Designing a minibinder against a TfoX N-terminal domain-containing protein

A phenylalanine on a loop marks this site on the target, a TfoX N-terminal domain-containing protein from Opitutaceae, and two helices of a 76-residue minibinder gather around its ring.

The target sequence is: MKTPKPTNRHLWLLDPLADEPTLIVRSMFVGQAVYLDGRMVLYLADRAEPWRGVCVPMERDQHPALIAELPALAPHPELPKWLYLPESADTFERDAEWLVSRIQARDSRIGITPTPKKPKRHNPLEQNAGL

The starting binder is: SEEELEKYYVDKLNEPGGENALKVLFDGVEALKNLKELKILYKVLKEVIKYIYSDIRREFLGAIISITKRKIEENQ

Here is the predicted structure of the unmutated complex.
């Protein structure tokens, strides 16, 4: 019997959002990107630090307001535009659940709208552009 | 050459499935120990990021560039 691949250890945080019709969860980079209403609102990672916990996609000018409410948040060391809550934080589960409650409430400080991807028009002759 | 690598990564990171290519690149940077290769990759990725269409993929590539730079600094 084949052992299932490990899943992201933080996916349980999404249980309150399970009935949201616009919830989309996608594997991306080294974790799971969570979209609600077409906005990326959470990123869950379970690798080694600093990719072990919850990342909060957002605009930098919203950092002070959100940190004031949840002081365990800090800019991610490798992606400082986003805030980060490490799994090792003493109050990780409580704080992560608070973040999800804000997401469920559509807190406008949380989330970013992805830029639409351009369809890549494949042309196998691109290296002959001088034609 | 560095130009061939730049084109390769621009294409890979802009095509469908580019999020998985980011994962592969992250794992490669984490495993890479050769300082000369790290410096080449850093230079290549600094150019590549200018051509990535997706804002999300660009953010994650930025993180990979930051990691690469940190690894170079640790080995000098």
């Amino acid at each position: 019997m084949k052992t299932p691949k490990p899943t992201n250890r933080h996916l349980w945080l999404l249980d309150p959002l399970a009935d949201e019709p616009t919830l989309i969860v996608r594997s991306m980079f080294v974790g799971q990107a969570v979209y609600l209403d077409g906005r990326m609102v959470l990123y869950l990672a379970d690798r080694a630090e600093p990719w072990r916990g919850v990342c909060v996609p957002m605009e930098r000018d919203q950092h002070p307001a959100l940190i004031a409410e949840l002081p365990a948040l800090a800019p991610h060391p490798e992606l400082p535009k986003w805030l980060y809550l490490p799994e090792s934080a003493d109050t990780f589960e409580r704080d992560a659940e608070w973040l999800v409650s804000r997401i469920q409430a559509r807190d406008s400080r949380i989330g970013i709208t992805p830029t639409p991807k351009k369809p890549k028009r494949h042309n196998p002759l691109e290296q002959n552009a001088g034609l | 050459s560095e130009e061939e690598l730049e084109k390769y990564y621009v294409d890979k990171l802009n095509e469908p499935g580019g999020e998985n290519a980011l994962k592969v690149l992250f794992d490669g940077v984490e495993a890479l120990k050769n300082l000369k290769e790290l410096k080449i990759l850093y230079k290549v990725l600094k150019e590549v990021i200018k051509y990535i269409y997706s804002d999300i993929r660009r953010e994650f590539l930025g993180a990979i560039i930051s990691i690469t730079k940190r690894k170079i600094e640790e080995n000098q």

That phenylalanine is the target's F29. It forms a nonpolar surface with M28, Y43, W51, L79 and W82, bordered by the charged R47, E78 and K81. Every structure and outcome here comes from computation, and none from an experiment. Mutated residues always belong to the binder, and the residues they touch to the target.

Step 1 is F60→W, on helix 4, where the phenylalanine lies among the target's M28, F29, Y43, L79 and W82. Predicted binding is greatly reduced. Tryptophan keeps those neighbours and adds W51, but the binder's S66 loses its hydrogen bond to E78. The larger ring may be crowding the pocket.

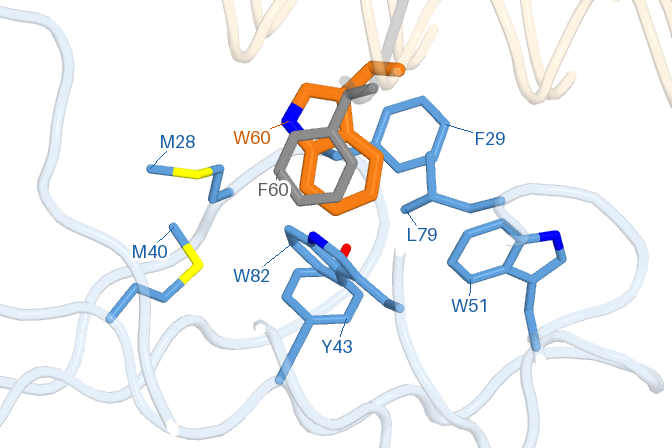
F60→W among target M28, F29, Y43, W51 and W82, with the old side chain gray, the new one orange and the target's residues blue. Dashes in these pictures mark polar contacts in a single prediction; the text goes by what most predictions agree on, which may be fewer bonds.

Step 2 makes E19→D on helix 2. The glutamate forms a salt bridge with R26, touches M28 and shares a backbone hydrogen bond with F29. Predicted binding is improved, and D19 is carried forward. Aspartate keeps the M28 contact and the backbone bond while giving up the salt bridge, so the contacts do not explain the gain.

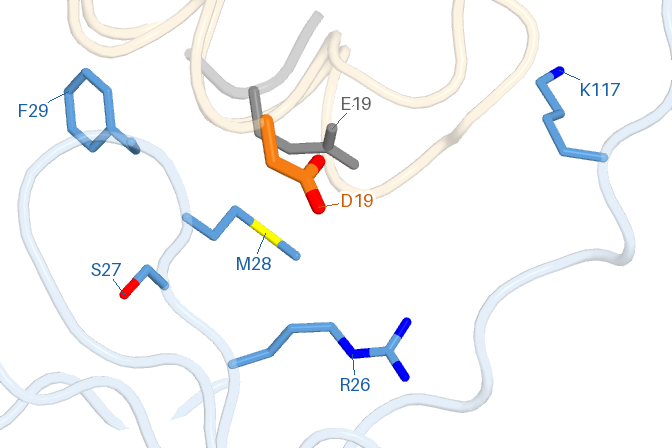
E19→D beside target R26, M28 and F29.

Step 3 pairs D19→Q with F26→I, both on helix 2. D19 meets M28 and the F29 backbone, while F26 rests against F29, V30 and W51. Predicted binding is essentially unchanged, and neither mutation is kept. Glutamine loses the backbone bond and isoleucine reaches only F29, though the binder's K23 now touches V30, perhaps compensating in part.

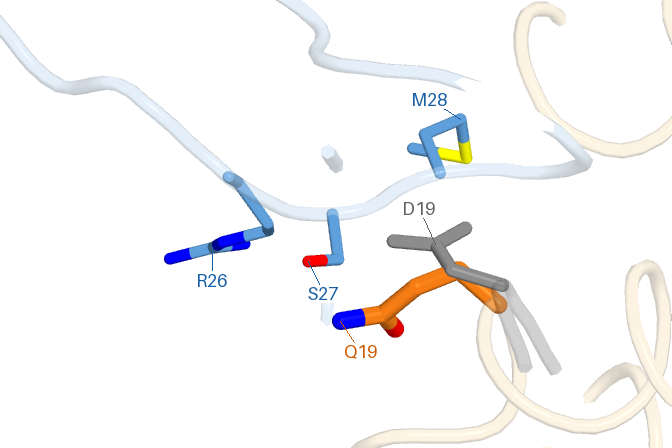
D19→Q beside target R26, S27 and M28.

Step 4 combines K23→R and F60→S. K23, on helix 2, lies against F29 near the like charge of R47, and F60 occupies the nonpolar pocket. The pair sharply reduces predicted binding. Arginine still touches F29, and that is also the only contact left to serine. An emptied pocket is the likely cause, although the mutations are not separated.

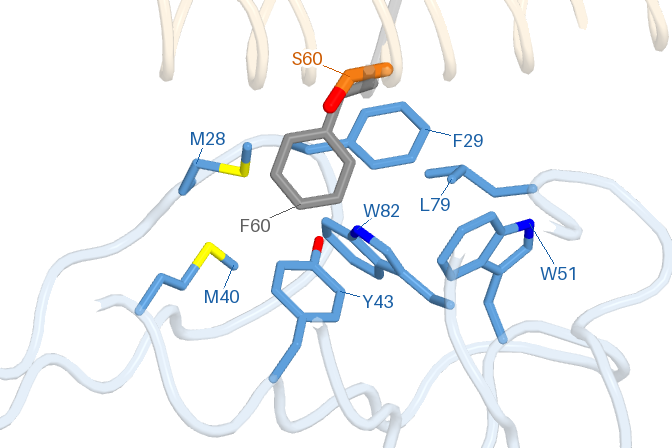
F60→S among target M28, F29, Y43, L79 and W82.

Step 5 brings A63→Q and R70→G to helix 4, where the alanine sits against W51 and E78 and the arginine forms a salt bridge with E78. Predicted binding is greatly reduced. The binder cannot be placed reliably, so its new contacts are unknown. Glutamine may be too bulky, and glycine, which cannot make the salt bridge, may also loosen the helix.

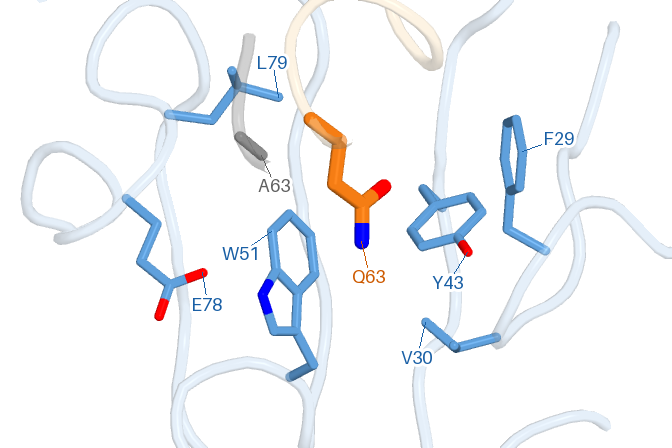
A63→Q with target W51, E78 and L79.

Step 6 is I56→T, at a helix 4 position touching M28, M40, I112 and P114. Predicted binding is reduced. Threonine holds on to M40 alone, and its hydroxyl probably suits these nonpolar surroundings poorly.

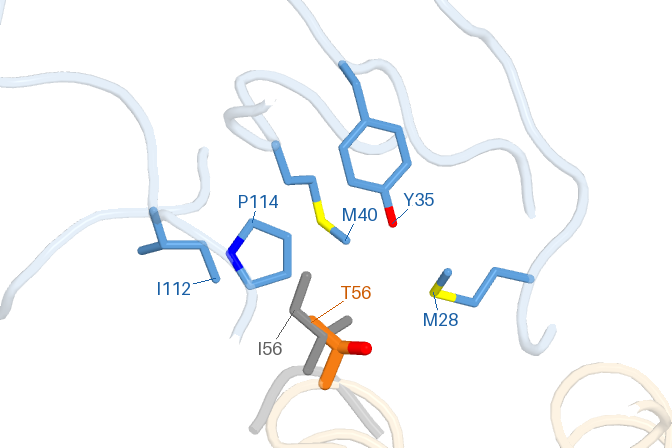
I56→T near target M28, M40, I112 and P114.

Step 7 changes the same isoleucine, I56→V, together with I67→L, farther along helix 4 against E78. This improves predicted binding, and both mutations join D19 in the best design so far. Valine retains M28 and M40, while leucine only grazes E78. Elsewhere the binder's E30 gains a salt bridge with R47, its F60 reaches W51 and its S66 settles against E78. Valine is about the size of threonine but nonpolar, which may let the helix seat better, though neither mutation can be credited alone.

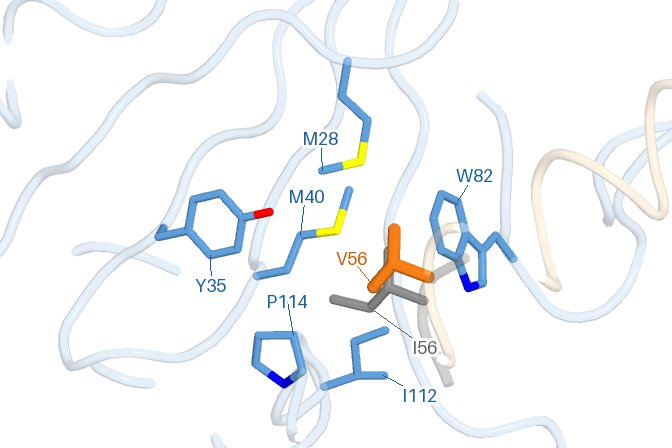
I56→V near target M28, M40, W82 and I112.

Step 8 tries K23→E and, on helix 4, I64→M. Both original residues touch F29, with the lysine close to R47. Predicted binding is strongly reduced. Yet both replacements still touch F29, and glutamate gains salt bridges with K5 and R47. The binder's E59 does lose W82, but the contacts give no clear account of so large a drop.

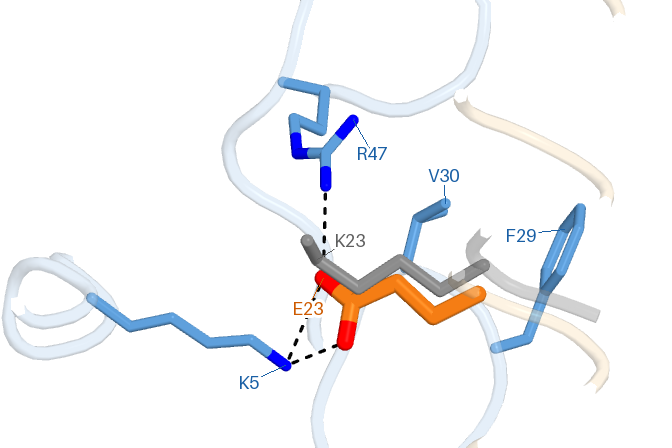
K23→E with target K5, F29, V30 and R47.

Step 9 makes D19→S and F60→L. D19 has its M28 contact and backbone bond to F29, and the pocket around F60 now includes M40 and W51. The result is a large reduction in predicted binding. Serine loses the backbone bond, and leucine reaches only M28, F29 and W82. Leucine probably underfills the pocket, though both losses may contribute.

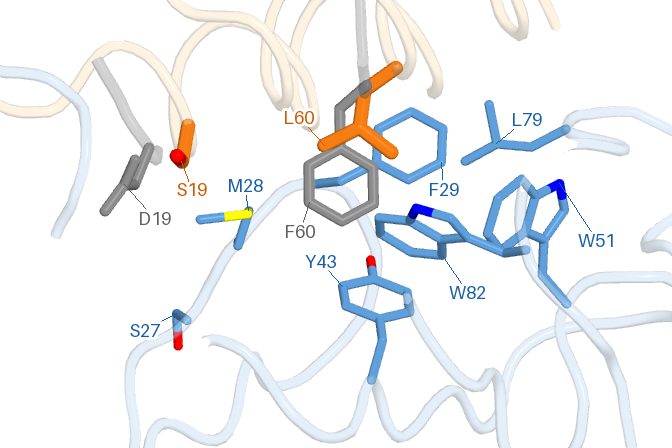
F60→L and D19→S with target M28, F29, Y43 and W82.

Step 10 couples F60→S in the pocket with S66→H on the same helix, where the serine hydrogen-bonds to E78. Predicted binding is greatly reduced, and no dependable arrangement of the complex emerges. Removing the ring plausibly does much of the damage, as suspected in step 4, but the histidine's share is unknown.

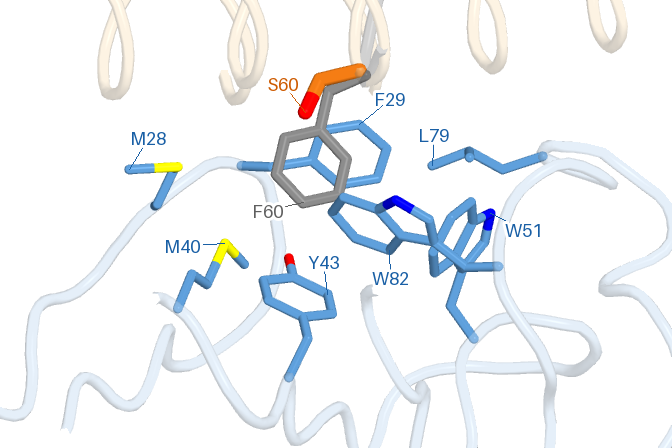
F60→S, laid onto the earlier design's pose, among target M28, F29, Y43 and W82.

Step 11 introduces D19→N and Y53→M. D19 sits by M28 and F29, while Y53, in a binder loop, lies along K118 and P119 and shares a backbone hydrogen bond with K117. Predicted binding stays about the same, so the best design so far stands. Asparagine preserves the aspartate's contacts, and methionine loses only P119. Both backbone bonds survive, suggesting that the charge and the ring matter little here.

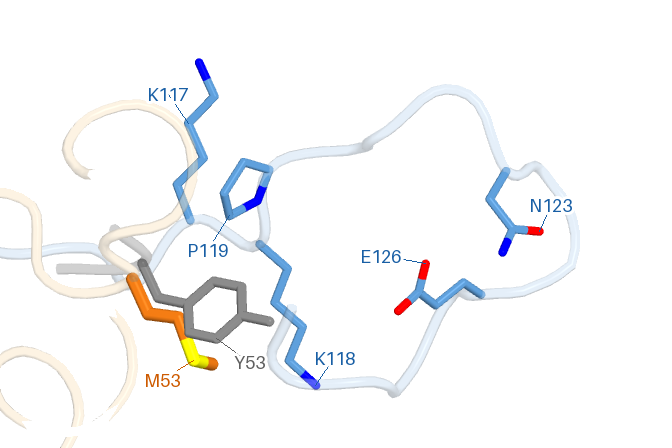
Y53→M beside target K117, K118 and P119.

Step 12 joins S54→E, at a loop residue that just brushes P116, with F60→H in the pocket. Together they markedly reduce predicted binding. Glutamate finds no lasting partner, and histidine touches only M28, F29 and W82. Other contacts go too, including the backbone bond from the binder's D19 to F29. A smaller, more polar ring seems a poor substitute for phenylalanine.

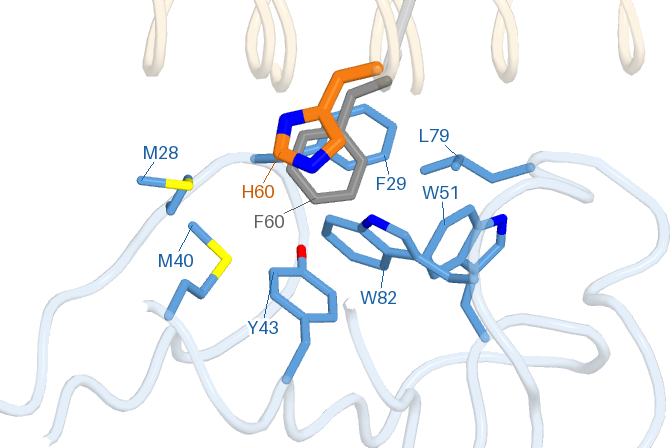
F60→H among target M28, F29, Y43, W51 and W82.

Step 13 takes F60→L with S66→D, replacing the pocket ring and the serine bonded to E78. Predicted binding is greatly reduced. The binder shifts, leucine misses M40, Y43 and W51, and aspartate hardly meets E78. Repulsion between the acidic side chains may compound a loosely filled pocket.

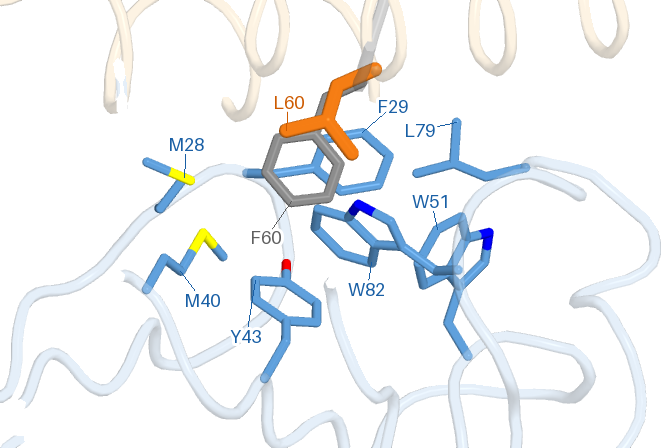
F60→L among target M28, F29, L79 and W82.

Step 14 is D19→E, restoring the starting residue where aspartate touches M28 and bonds to the F29 backbone. Predicted binding is reduced, in agreement with step 2. Glutamate keeps both interactions, but the binder's V56 loses M28 and its F60 loses W51, while its Y51 picks up P124. The longer acid may subtly alter how the binder sits.

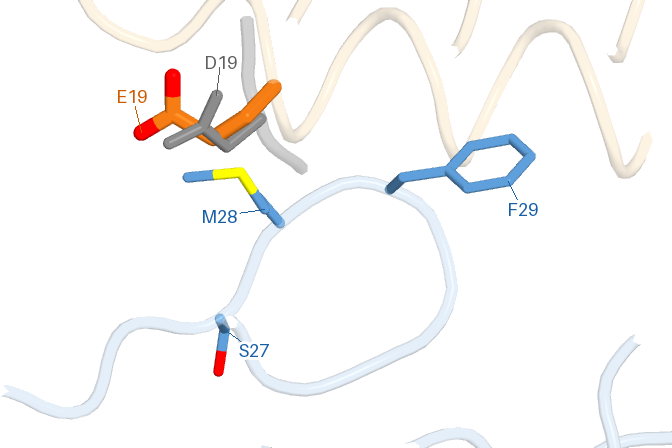
D19→E beside target S27, M28 and F29.

Step 15 reverses charges with E30→R on helix 2 and E59→R on helix 4. E30 pairs with R47, and E59 pairs with K81 while leaning on L79 and W82. Predicted binding is sharply reduced. Both salt bridges disappear: R30 merely skims A48, and R59, though touching L79, W82 and I112, sits near the positive K81. Mismatched charge is the likely reason, at either position or both.

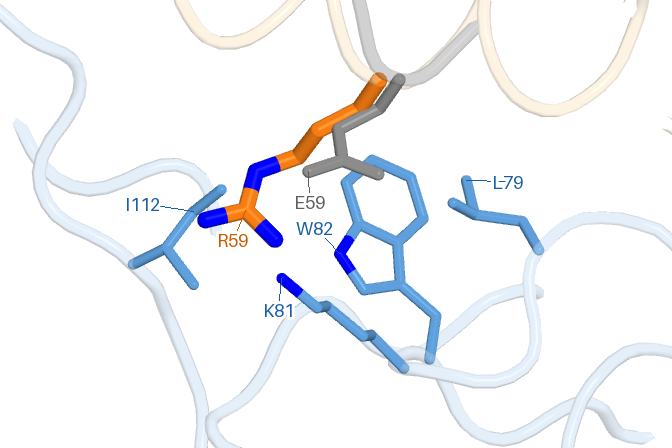
E59→R with target L79, K81, W82 and I112.

Step 16 makes L22→I on helix 2 and R58→K on helix 4. The leucine rests on F29, and the arginine makes only glancing contact with K117. Predicted binding is greatly reduced. Isoleucine still meets F29 and lysine has no stable partner, but the binder shifts, losing the D19 backbone bond to F29 and the contacts of V56 with M28 and E59 with W82. Isoleucine's branching near the backbone may disturb helix 2, though the lysine could also be responsible.

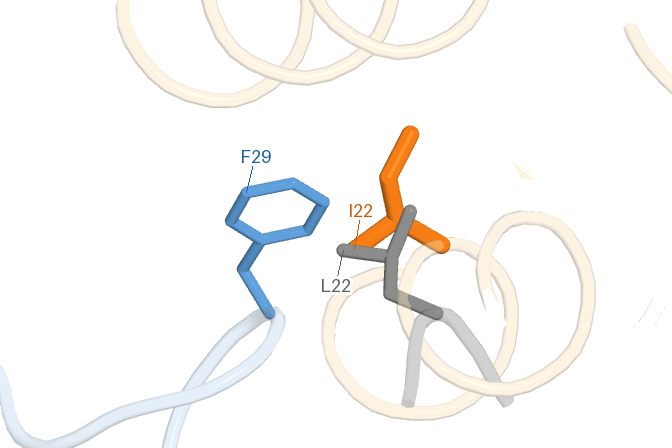
L22→I against target F29.

The best design overall comes from step 7 and carries E19→D, I56→V and I67→L. Its predicted binding is greatly improved over the start, and its interface is modelled with confidence.

Its sequence is: SEEELEKYYVDKLNEPGGDNALKVLFDGVEALKNLKELKILYKVLKEVIKYIYSDVRREFLGAIISLTKRKIEENQ

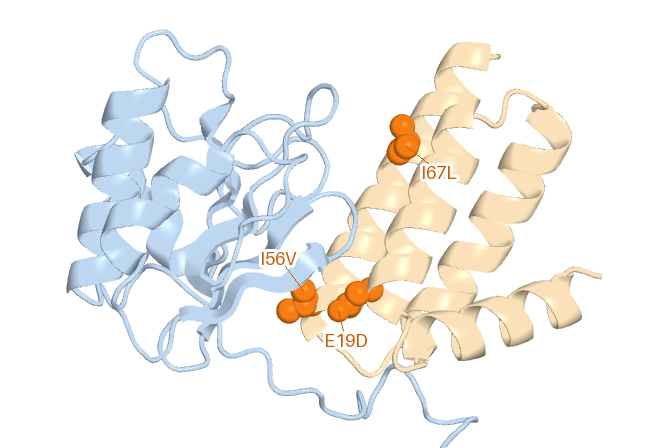
The final complex, with the target pale blue, the binder pale orange and the side chains from E19→D, I56→V and I67→L as orange spheres.

The predictions favor a binder with phenylalanine at position 60, filling the pocket formed by the target's M28, F29, M40, Y43, W51, L79 and W82. Tryptophan fares badly there on its own, as does every paired mutation involving leucine, histidine or serine. Position 56 prefers a nonpolar side chain against the target's methionines, with valine doing best alongside L67 and threonine doing worse than isoleucine. At position 19, aspartate is favored over glutamate, while asparagine and glutamine appear tolerated in the pairs tried. The binder's L22, K23, F26 and I64 surround the target's F29, although the ring at 26, like that at 53, seems replaceable.

Around this core, the favored design sets acidic residues at 27 and 30 against the target's R47 and another at 59 against K81, and it meets E78 with a small A63, a hydrogen-bonding S66 and a positive R70. The predictions argue against resizing the pocket residue, making 30 and 59 both positive, or combining bulk at 63 with glycine at 70. They also caution against assuming that an added salt bridge or a conservative swap near the target's F29 will improve predicted binding.